# Minibinder design against YtrA

The target is the HTH-type transcriptional repressor YtrA from Actinomycetota.

Target sequence: MLITVDPTSAVPLFDQIATAVRLAVVRGELGAGERLPSARELAESLDLNVHTVLHAYRTLREEGLLEVRRGRGATVSTSGGRDFRDLRAALDTLAAEGDRLGLTRQALAGLLTHEETR

Starting binder sequence: SMLEEARAEIRADIEAMIERMKKAKNAEEAEDIDEDIMDEIFDKYPSPEYVKILEELFGEYDKEIDAVIEELEQ

In silico complex, binder last:
């Protein structure tokens, strides 16, 4: 798994990290029980402070995607037996429709987060 | 400016956090204090321009925070 960040983006760095990990889990690139680097290891590799990575890992723990252990890093949660195949297919379909209609990924995300649009 | 005032307040909040961590009974308690107060600070300054300042300032204190935890692990 390769994580990169864009420090010039308006998206906070912790959110960029959380999104990259979330995507890897949803795509099956990280399987249940698989170990991620410790927050210190990842922060060193990205040249970020540890608290930025800790914030990202805590966000993912609260979503139920990671189990975070002090001194042992983080692992993909084994709880819930989640199957992301249908979600991956739906995301691909949504992206393709967005491309055909000239909608940016940001516009599509806005539609998903606006409760009255559904 | 509003951002310069926030920077000073965030620095003070982190320094107060570190002083509380030094009084922890063990490394586990110090790490809990670090995480709890970090969450409070981030919630206090939620807009994107503050988040970048928060990350910069926590970076300035990384070595000091790590040293406190390491001392308590002994």

All structures here, and all gains, losses and ties in binding, are computed estimates rather than measurements.

## Around target His51 and Thr52

The first variant is D62V+I65Q, in the binder's third helix. Asp62 lies against target Asn49 and hydrogen-bonds to target His51, which Ile65 also touches. With both replacements applied, predicted binding stays about the same, and the starting design remains the incumbent, the best design so far. Val62 keeps the Asn49 contact without the hydrogen bond, Gln65 only grazes His51, and binder Met38 loses touch with target His55. The lost contacts seem dispensable.

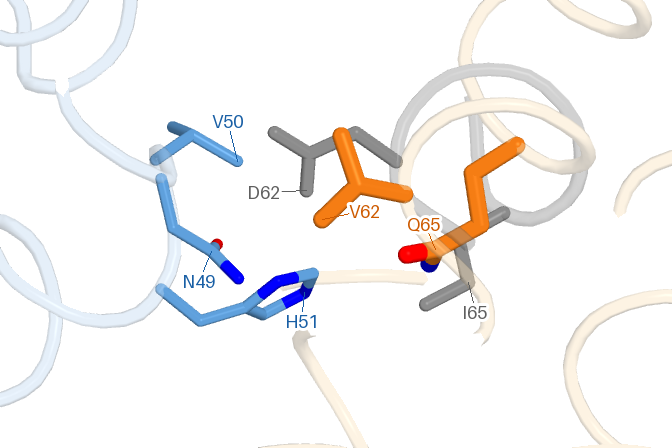
D62V+I65Q near target Asn49, Val50 and His51, with old side chains in gray, new ones in orange and target residues in blue. The close-ups each come from a single predicted structure, whose polar contacts are dashed; the discussion ignores those that don't recur across predictions.

In E28D+E55K, binder Glu28 starts out just brushing target Arg70, while Glu55 rests on target Leu13 and Thr52 and makes a backbone hydrogen bond with Asn49. Set against the incumbent, the variant's predicted affinity comes out behind. It has no reliable modelled placement. Reversing the charge at the better-connected position 55 is a plausible cause, but the effects cannot be separated.

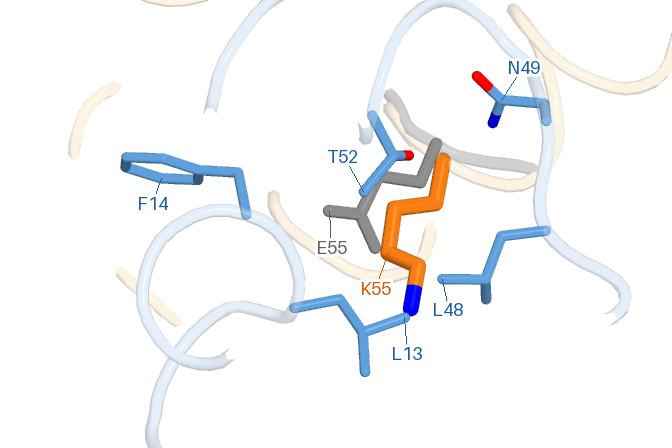
E55K laid onto the earlier design's pose, near target Leu13, Phe14, Leu48, Asn49 and Thr52.

M38R replaces a methionine in the binder's second helix that lies across target His51 and His55. As a result, predicted affinity decreases. The docking becomes uncertain, possibly because a long, positively charged side chain is unwelcome between these histidines and near target Arg58.

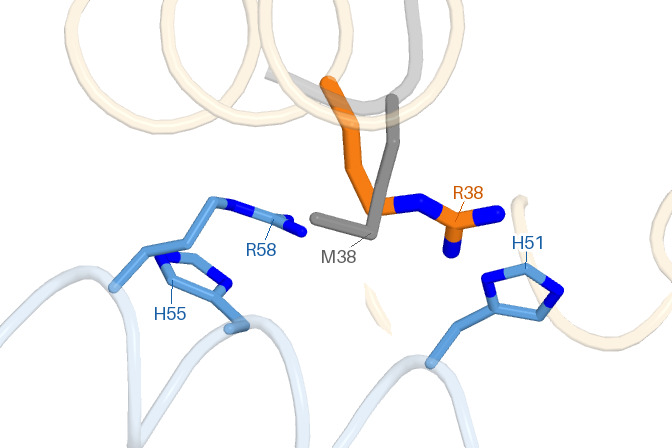
M38R beside target His51, His55 and Arg58.

E28P+E55K again alters the binder glutamates by target Arg70 and by Leu13, Thr52 and Asn49. Compared with the incumbent, it produces looser predicted binding, with no dependable geometry. Lys55 is common to both such variants, though proline could also disturb the second helix.

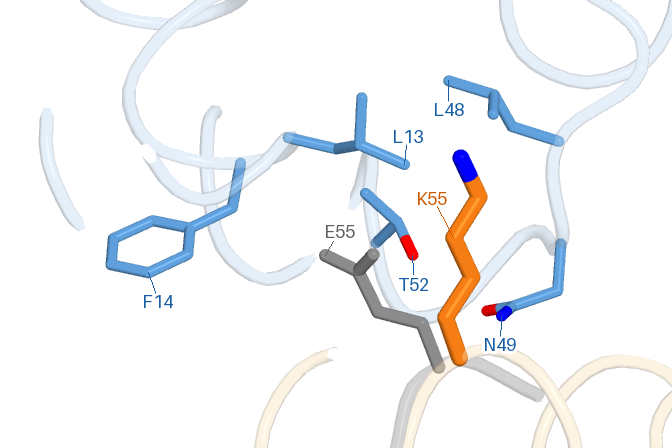
E55K set onto the earlier design's pose, with target Leu13, Phe14, Leu48, Asn49 and Thr52.

E31D+F58Y changes binder Glu31, which has no consistent partner on the target, and Phe58, which sits against target His51. Following these replacements, predicted affinity decreases, and the binder's position is unresolved. Tyrosine's added hydroxyl may fit poorly here, although Asp31 could contribute.

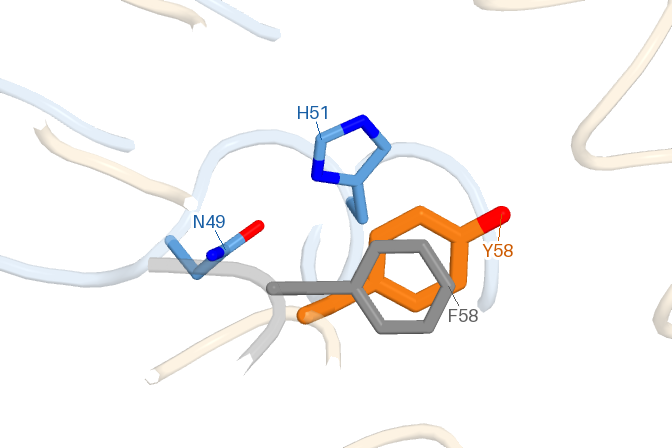
F58Y next to target Asn49 and His51.

## Target Arg70 and the His51 face

D32E+E56K lengthens binder Asp32, which forms a salt bridge with target Arg70, and reverses the charge of Glu56, which makes no lasting target contact. When both are applied, binding should persist about unchanged, so the incumbent stays. Glu32 touches Arg70 without the salt bridge, and Lis at position 56, the new lysine, is no more engaged than the glutamate was. That particular salt bridge appears not to be essential.

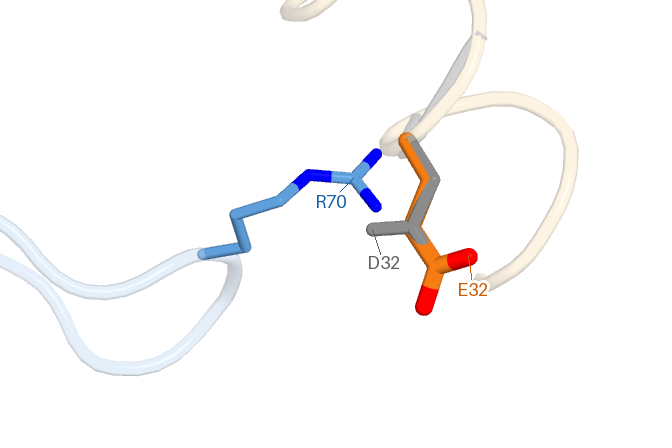
D32E beside target Arg70, with the old binder laid onto the new pose.

D32Q+F58Q puts glutamine in place of both the binder's Arg70 partner and its ring against target His51. The variant's predicted affinity comes out behind the incumbent's. No clear arrangement emerges, and the lost charge, the lost ring or both could be responsible.

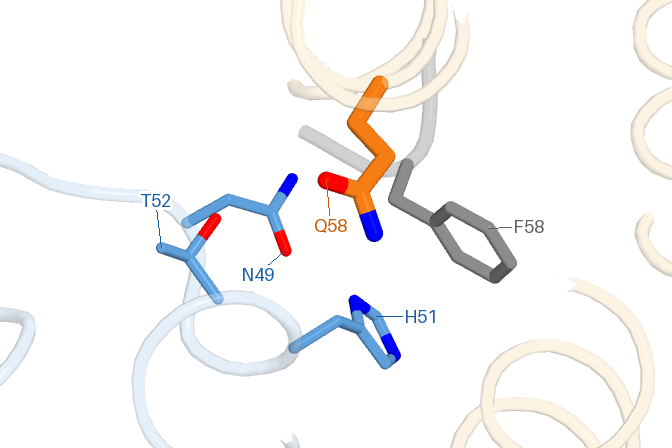
F58Q among target Asn49, His51 and Thr52.

M38I+F58Y alters binder Met38 and Phe58, which both touch target His51, with Met38 also reaching His55. As a result, computed affinity decreases, and the complex cannot be modelled with confidence. Tyr58 again accompanies a loss, so this says little about isoleucine at 38.

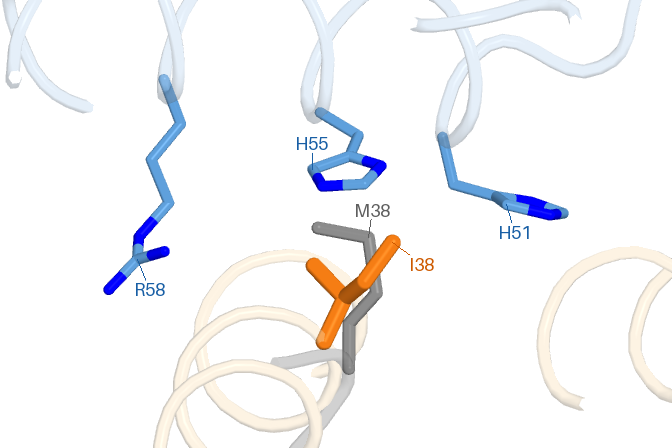
M38I with target His51, His55 and Arg58.

I65A trims the binder isoleucine that leans on target His51. Compared with the incumbent, it produces roughly equivalent predicted binding and is not kept. Ala65 hardly reaches the histidine. As with the earlier glutamine, this suggests that hydrophobic bulk at 65 adds little.

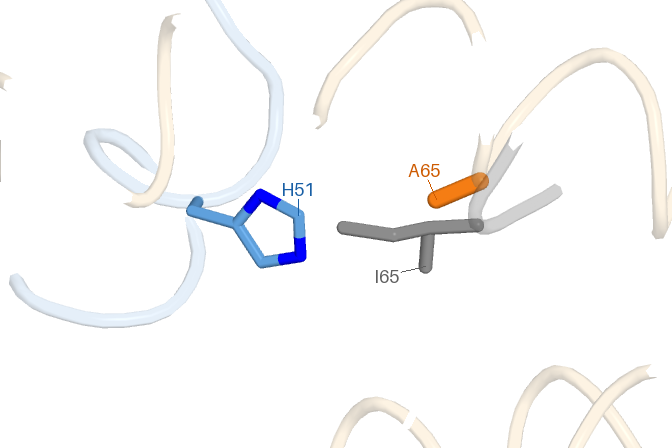
I65A beside target His51.

E55D+F58L shortens binder Glu55, the neighbor of target Leu13, Thr52 and Asn49, and removes the Phe58 ring from target His51. Predicted affinity decreases relative to the incumbent, and the pose is uncertain. Preserving charge at 55 and hydrophobicity at 58 is not enough, which hints that reach or shape matters at one or both.

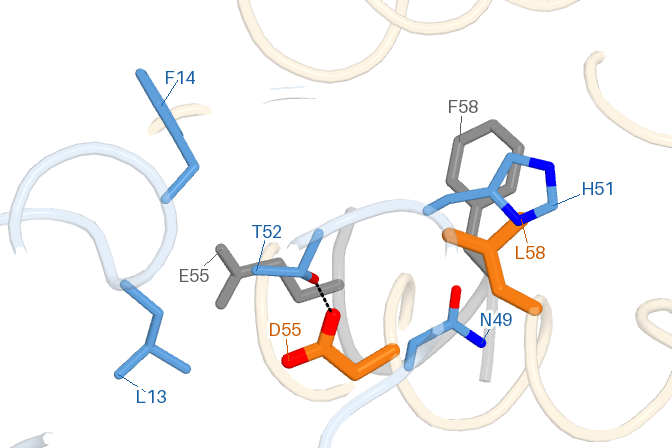
E55D+F58L near target Leu13, Phe14, Asn49, His51 and Thr52.

D34N+E55V neutralizes binder Asp34, which touches and hydrogen-bonds to target His51, and Glu55, beside target Leu13, Thr52 and Asn49. When these are applied, contact with the target should weaken. The model offers no trustworthy contacts. Asparagine may be a poorer partner for His51, or branched valine may suit the helix badly.

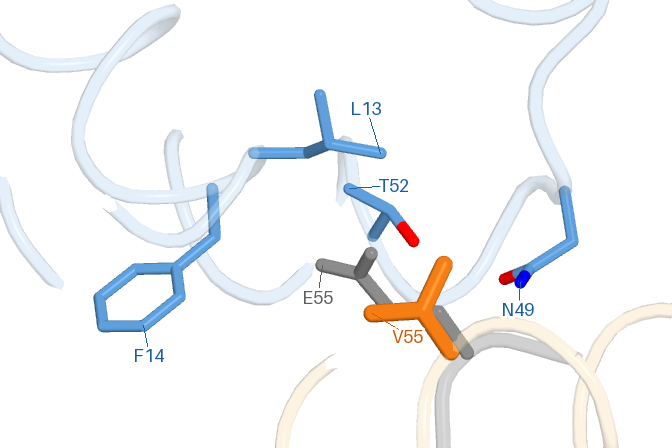
E55V laid onto the earlier design's pose, near target Leu13, Phe14, Asn49 and Thr52.

F58K changes only the binder phenylalanine against target His51. Its predicted affinity comes out behind the incumbent's, again without a settled pose. This loss belongs to position 58 alone. Together with the tyrosine, glutamine and leucine variants, it suggests that a flat, nonpolar ring suits His51.

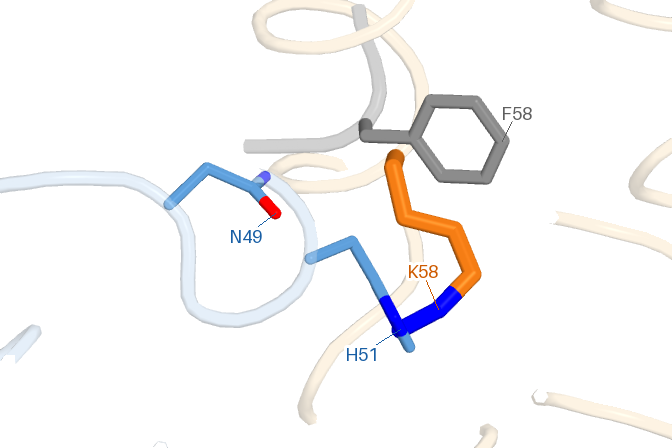
F58K next to target Asn49 and His51.

## Target Arg58, His55 and their surroundings

M38V+D39F replaces binder Met38, on target His51 and His55, and Asp39, which is salt-bridged to target Arg58. As a result, predicted affinity increases, and the variant becomes the incumbent. The binder shifts on the target. Val38 touches His51 and Leu54, while Phe39 settles among Leu54, Tyr57, Arg58, Arg61 and Val68. Binder Asp43 also gains a salt bridge with Arg61.

A ring buried among nonpolar side chains and arginine stems probably outweighs an exposed salt bridge. The smaller valine may allow the shift, but neither replacement is tested alone.

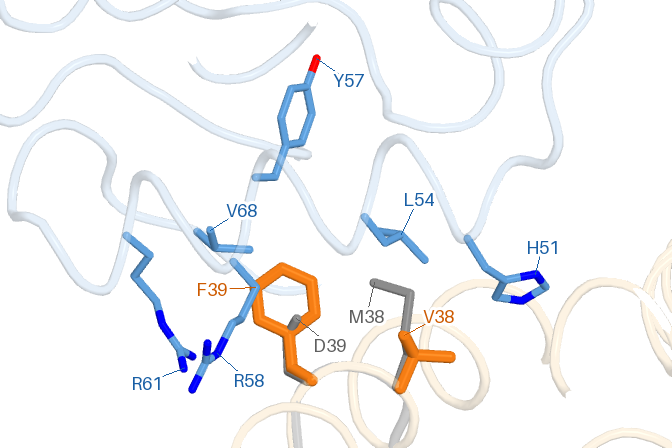
M38V+D39F with target His51, Leu54, Tyr57, Arg58, Arg61 and Val68, the old binder laid onto the new pose.

D43E+E55H is built on this new incumbent, where binder Asp43 pairs with target Arg58 and Arg61, and Glu55 only skims target Phe14 and His55. The variant produces much looser predicted binding, and its placement is unreliable. A longer acid at 43 may miss the arginines, but this pair alone cannot show which replacement is responsible.

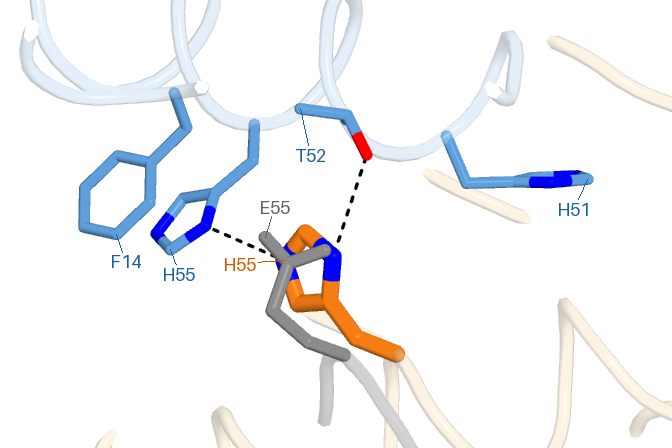
E55H near target Phe14, His51, Thr52 and His55.

E35R reverses the charge of a binder glutamate that rests on target Leu54. Following this replacement, predicted affinity increases, and the variant takes over as incumbent. Arg35 keeps the Leu54 contact, extends to target Val68 and hydrogen-bonds to the backbone of Arg69, while binder Glu31 stops packing against target Arg40. Arginine's length probably lets it cover the nonpolar patch and still reach the strand's backbone.

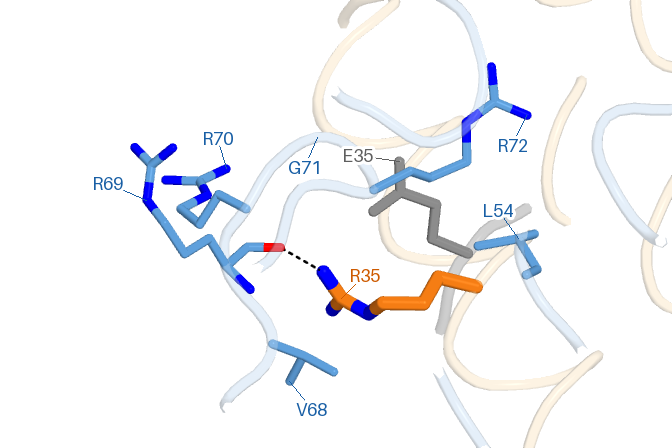
E35R with target Leu54, Val68, Arg69, Arg70, Gly71 and Arg72.

D34E+E55H comes next. In the incumbent, binder Asp34 touches and hydrogen-bonds to target His51 and forms a salt bridge with Arg72, while Glu55 just reaches target Phe14. When both replacements are applied, contact with the target should strengthen, and both are carried forward. Glu34 forms a salt bridge with target Arg40 and lies against Leu54. Binder His55 hydrogen-bonds to target His51 and His55, and fits against both of them and Thr52. Around Arg40, binder Asp66 gains a salt bridge, Glu73 loses one, and Glu31 trades its own for packing.

The replacements may cooperate, with binder His55 taking over at target His51 as residue 34 turns to Arg40. E55H also belongs to the earlier large predicted loss, so either its value depends on its surroundings or D43E drives that loss.

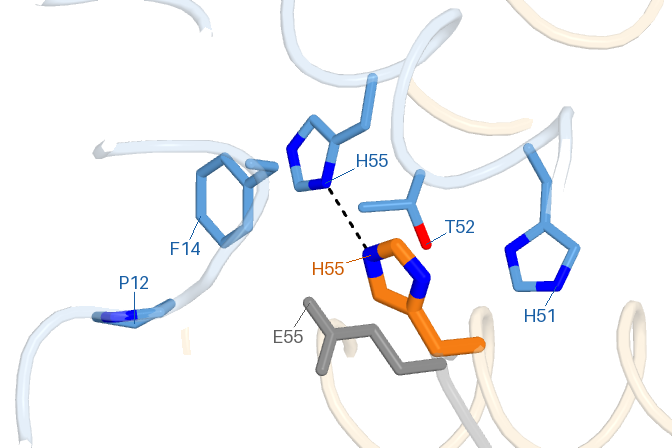
E55H among target Pro12, Phe14, His51, Thr52 and His55.

## The flanks at target Phe14, Arg40 and Gly71

E31Q+V51F changes binder Glu31, against target Arg40, and Val51, against target Phe14 and His55. The variant's predicted affinity comes out about even with the incumbent's, and it is not kept. Both new residues retain the old partners, while binder Asp62 loses contact with target Asn49. The larger ring finds no new neighbors, which may explain the tie.

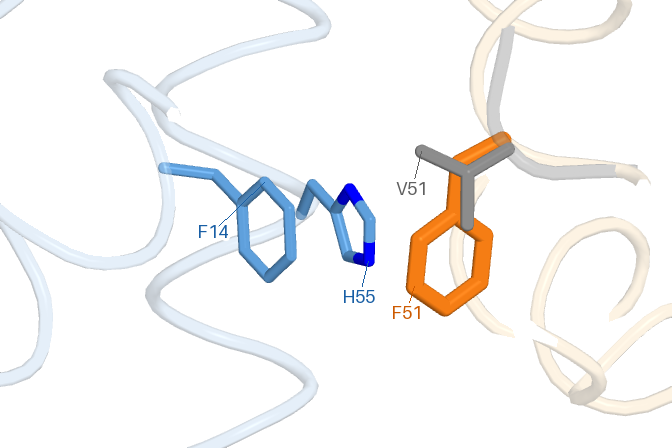
V51F beside target Phe14 and His55.

D32R+R35E reverses two binder charges. Asp32 touches target Arg70 and hydrogen-bonds to the Gly71 backbone, and Arg35 covers target Leu54 and Val68. As a result, predicted affinity decreases sharply, and the incumbent stands. Arg32 merely touches Gly71, and Glu35 reaches only Leu54. Binder Asp36 gains contact with Arg70, but Glu34 loses Leu54 and Phe39 loses Arg61. Undoing E35R probably costs something, and a positive charge near target Arg70 may add to the loss.

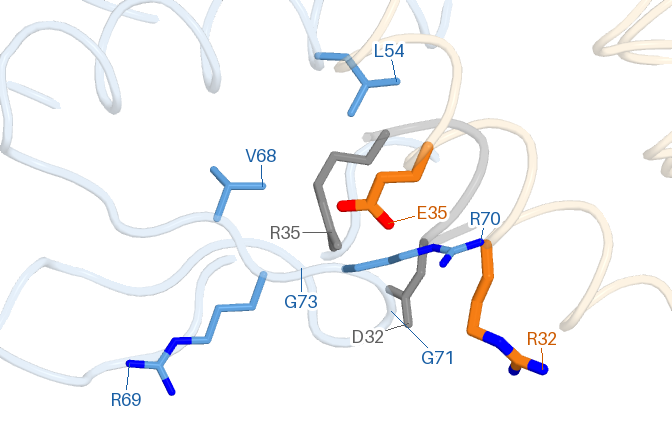
D32R+R35E near target Leu54, Val68, Arg69, Arg70, Gly71 and Gly73.

## The resulting interface

The best design carries D34E+E35R+M38V+D39F+E55H. It is predicted to bind far better than the starting design, with a confidently modelled interface.

Final binder sequence: SMLEEARAEIRADIEAMIERMKKAKNAEEAEDIERDIVFEIFDKYPSPEYVKILHELFGEYDKEIDAVIEELEQ

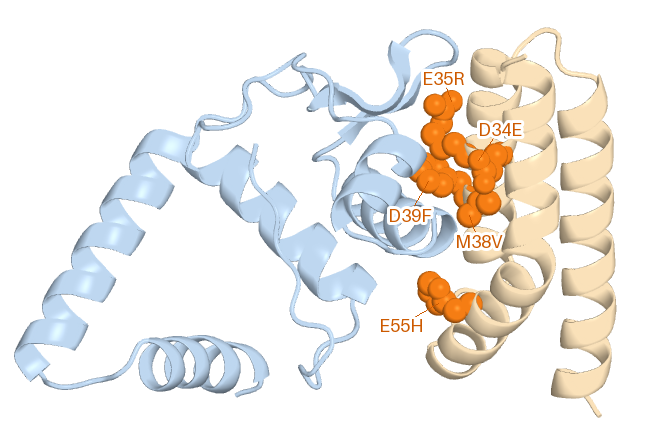
The whole final complex, with the target in pale blue, the binder in pale orange and side chains that differ from the start as orange spheres.

## What the target wants from a binder

The predictions favor covering the target patch around Leu54 and Val68 from the binder's second helix. The preferred combination is an aromatic ring at 39, reaching Tyr57, Arg58 and Arg61, a small hydrophobic residue at 38, and a long arginine at 35. At the target histidines, they favor keeping binder Phe58 against His51, with a hydrogen-bonding histidine at 55 alongside Glu34. Binder Phe42 and Val51 add nonpolar contact with target His55.

Acidic binder residues meet the surrounding target arginines: Glu34 and Asp66 at Arg40, Asp43 at Arg58, and Asp32 and Asp36 at Arg70. Binder positions 51, 56, 62 and 65 appear tolerant of the replacements tried.

The predictions argue against arginine at 38 and lysine at 58, each tested alone. On the weaker evidence of paired replacements, they also discourage other changes at 58, lysine at 55, a longer acid at 43, and a positive charge at 32.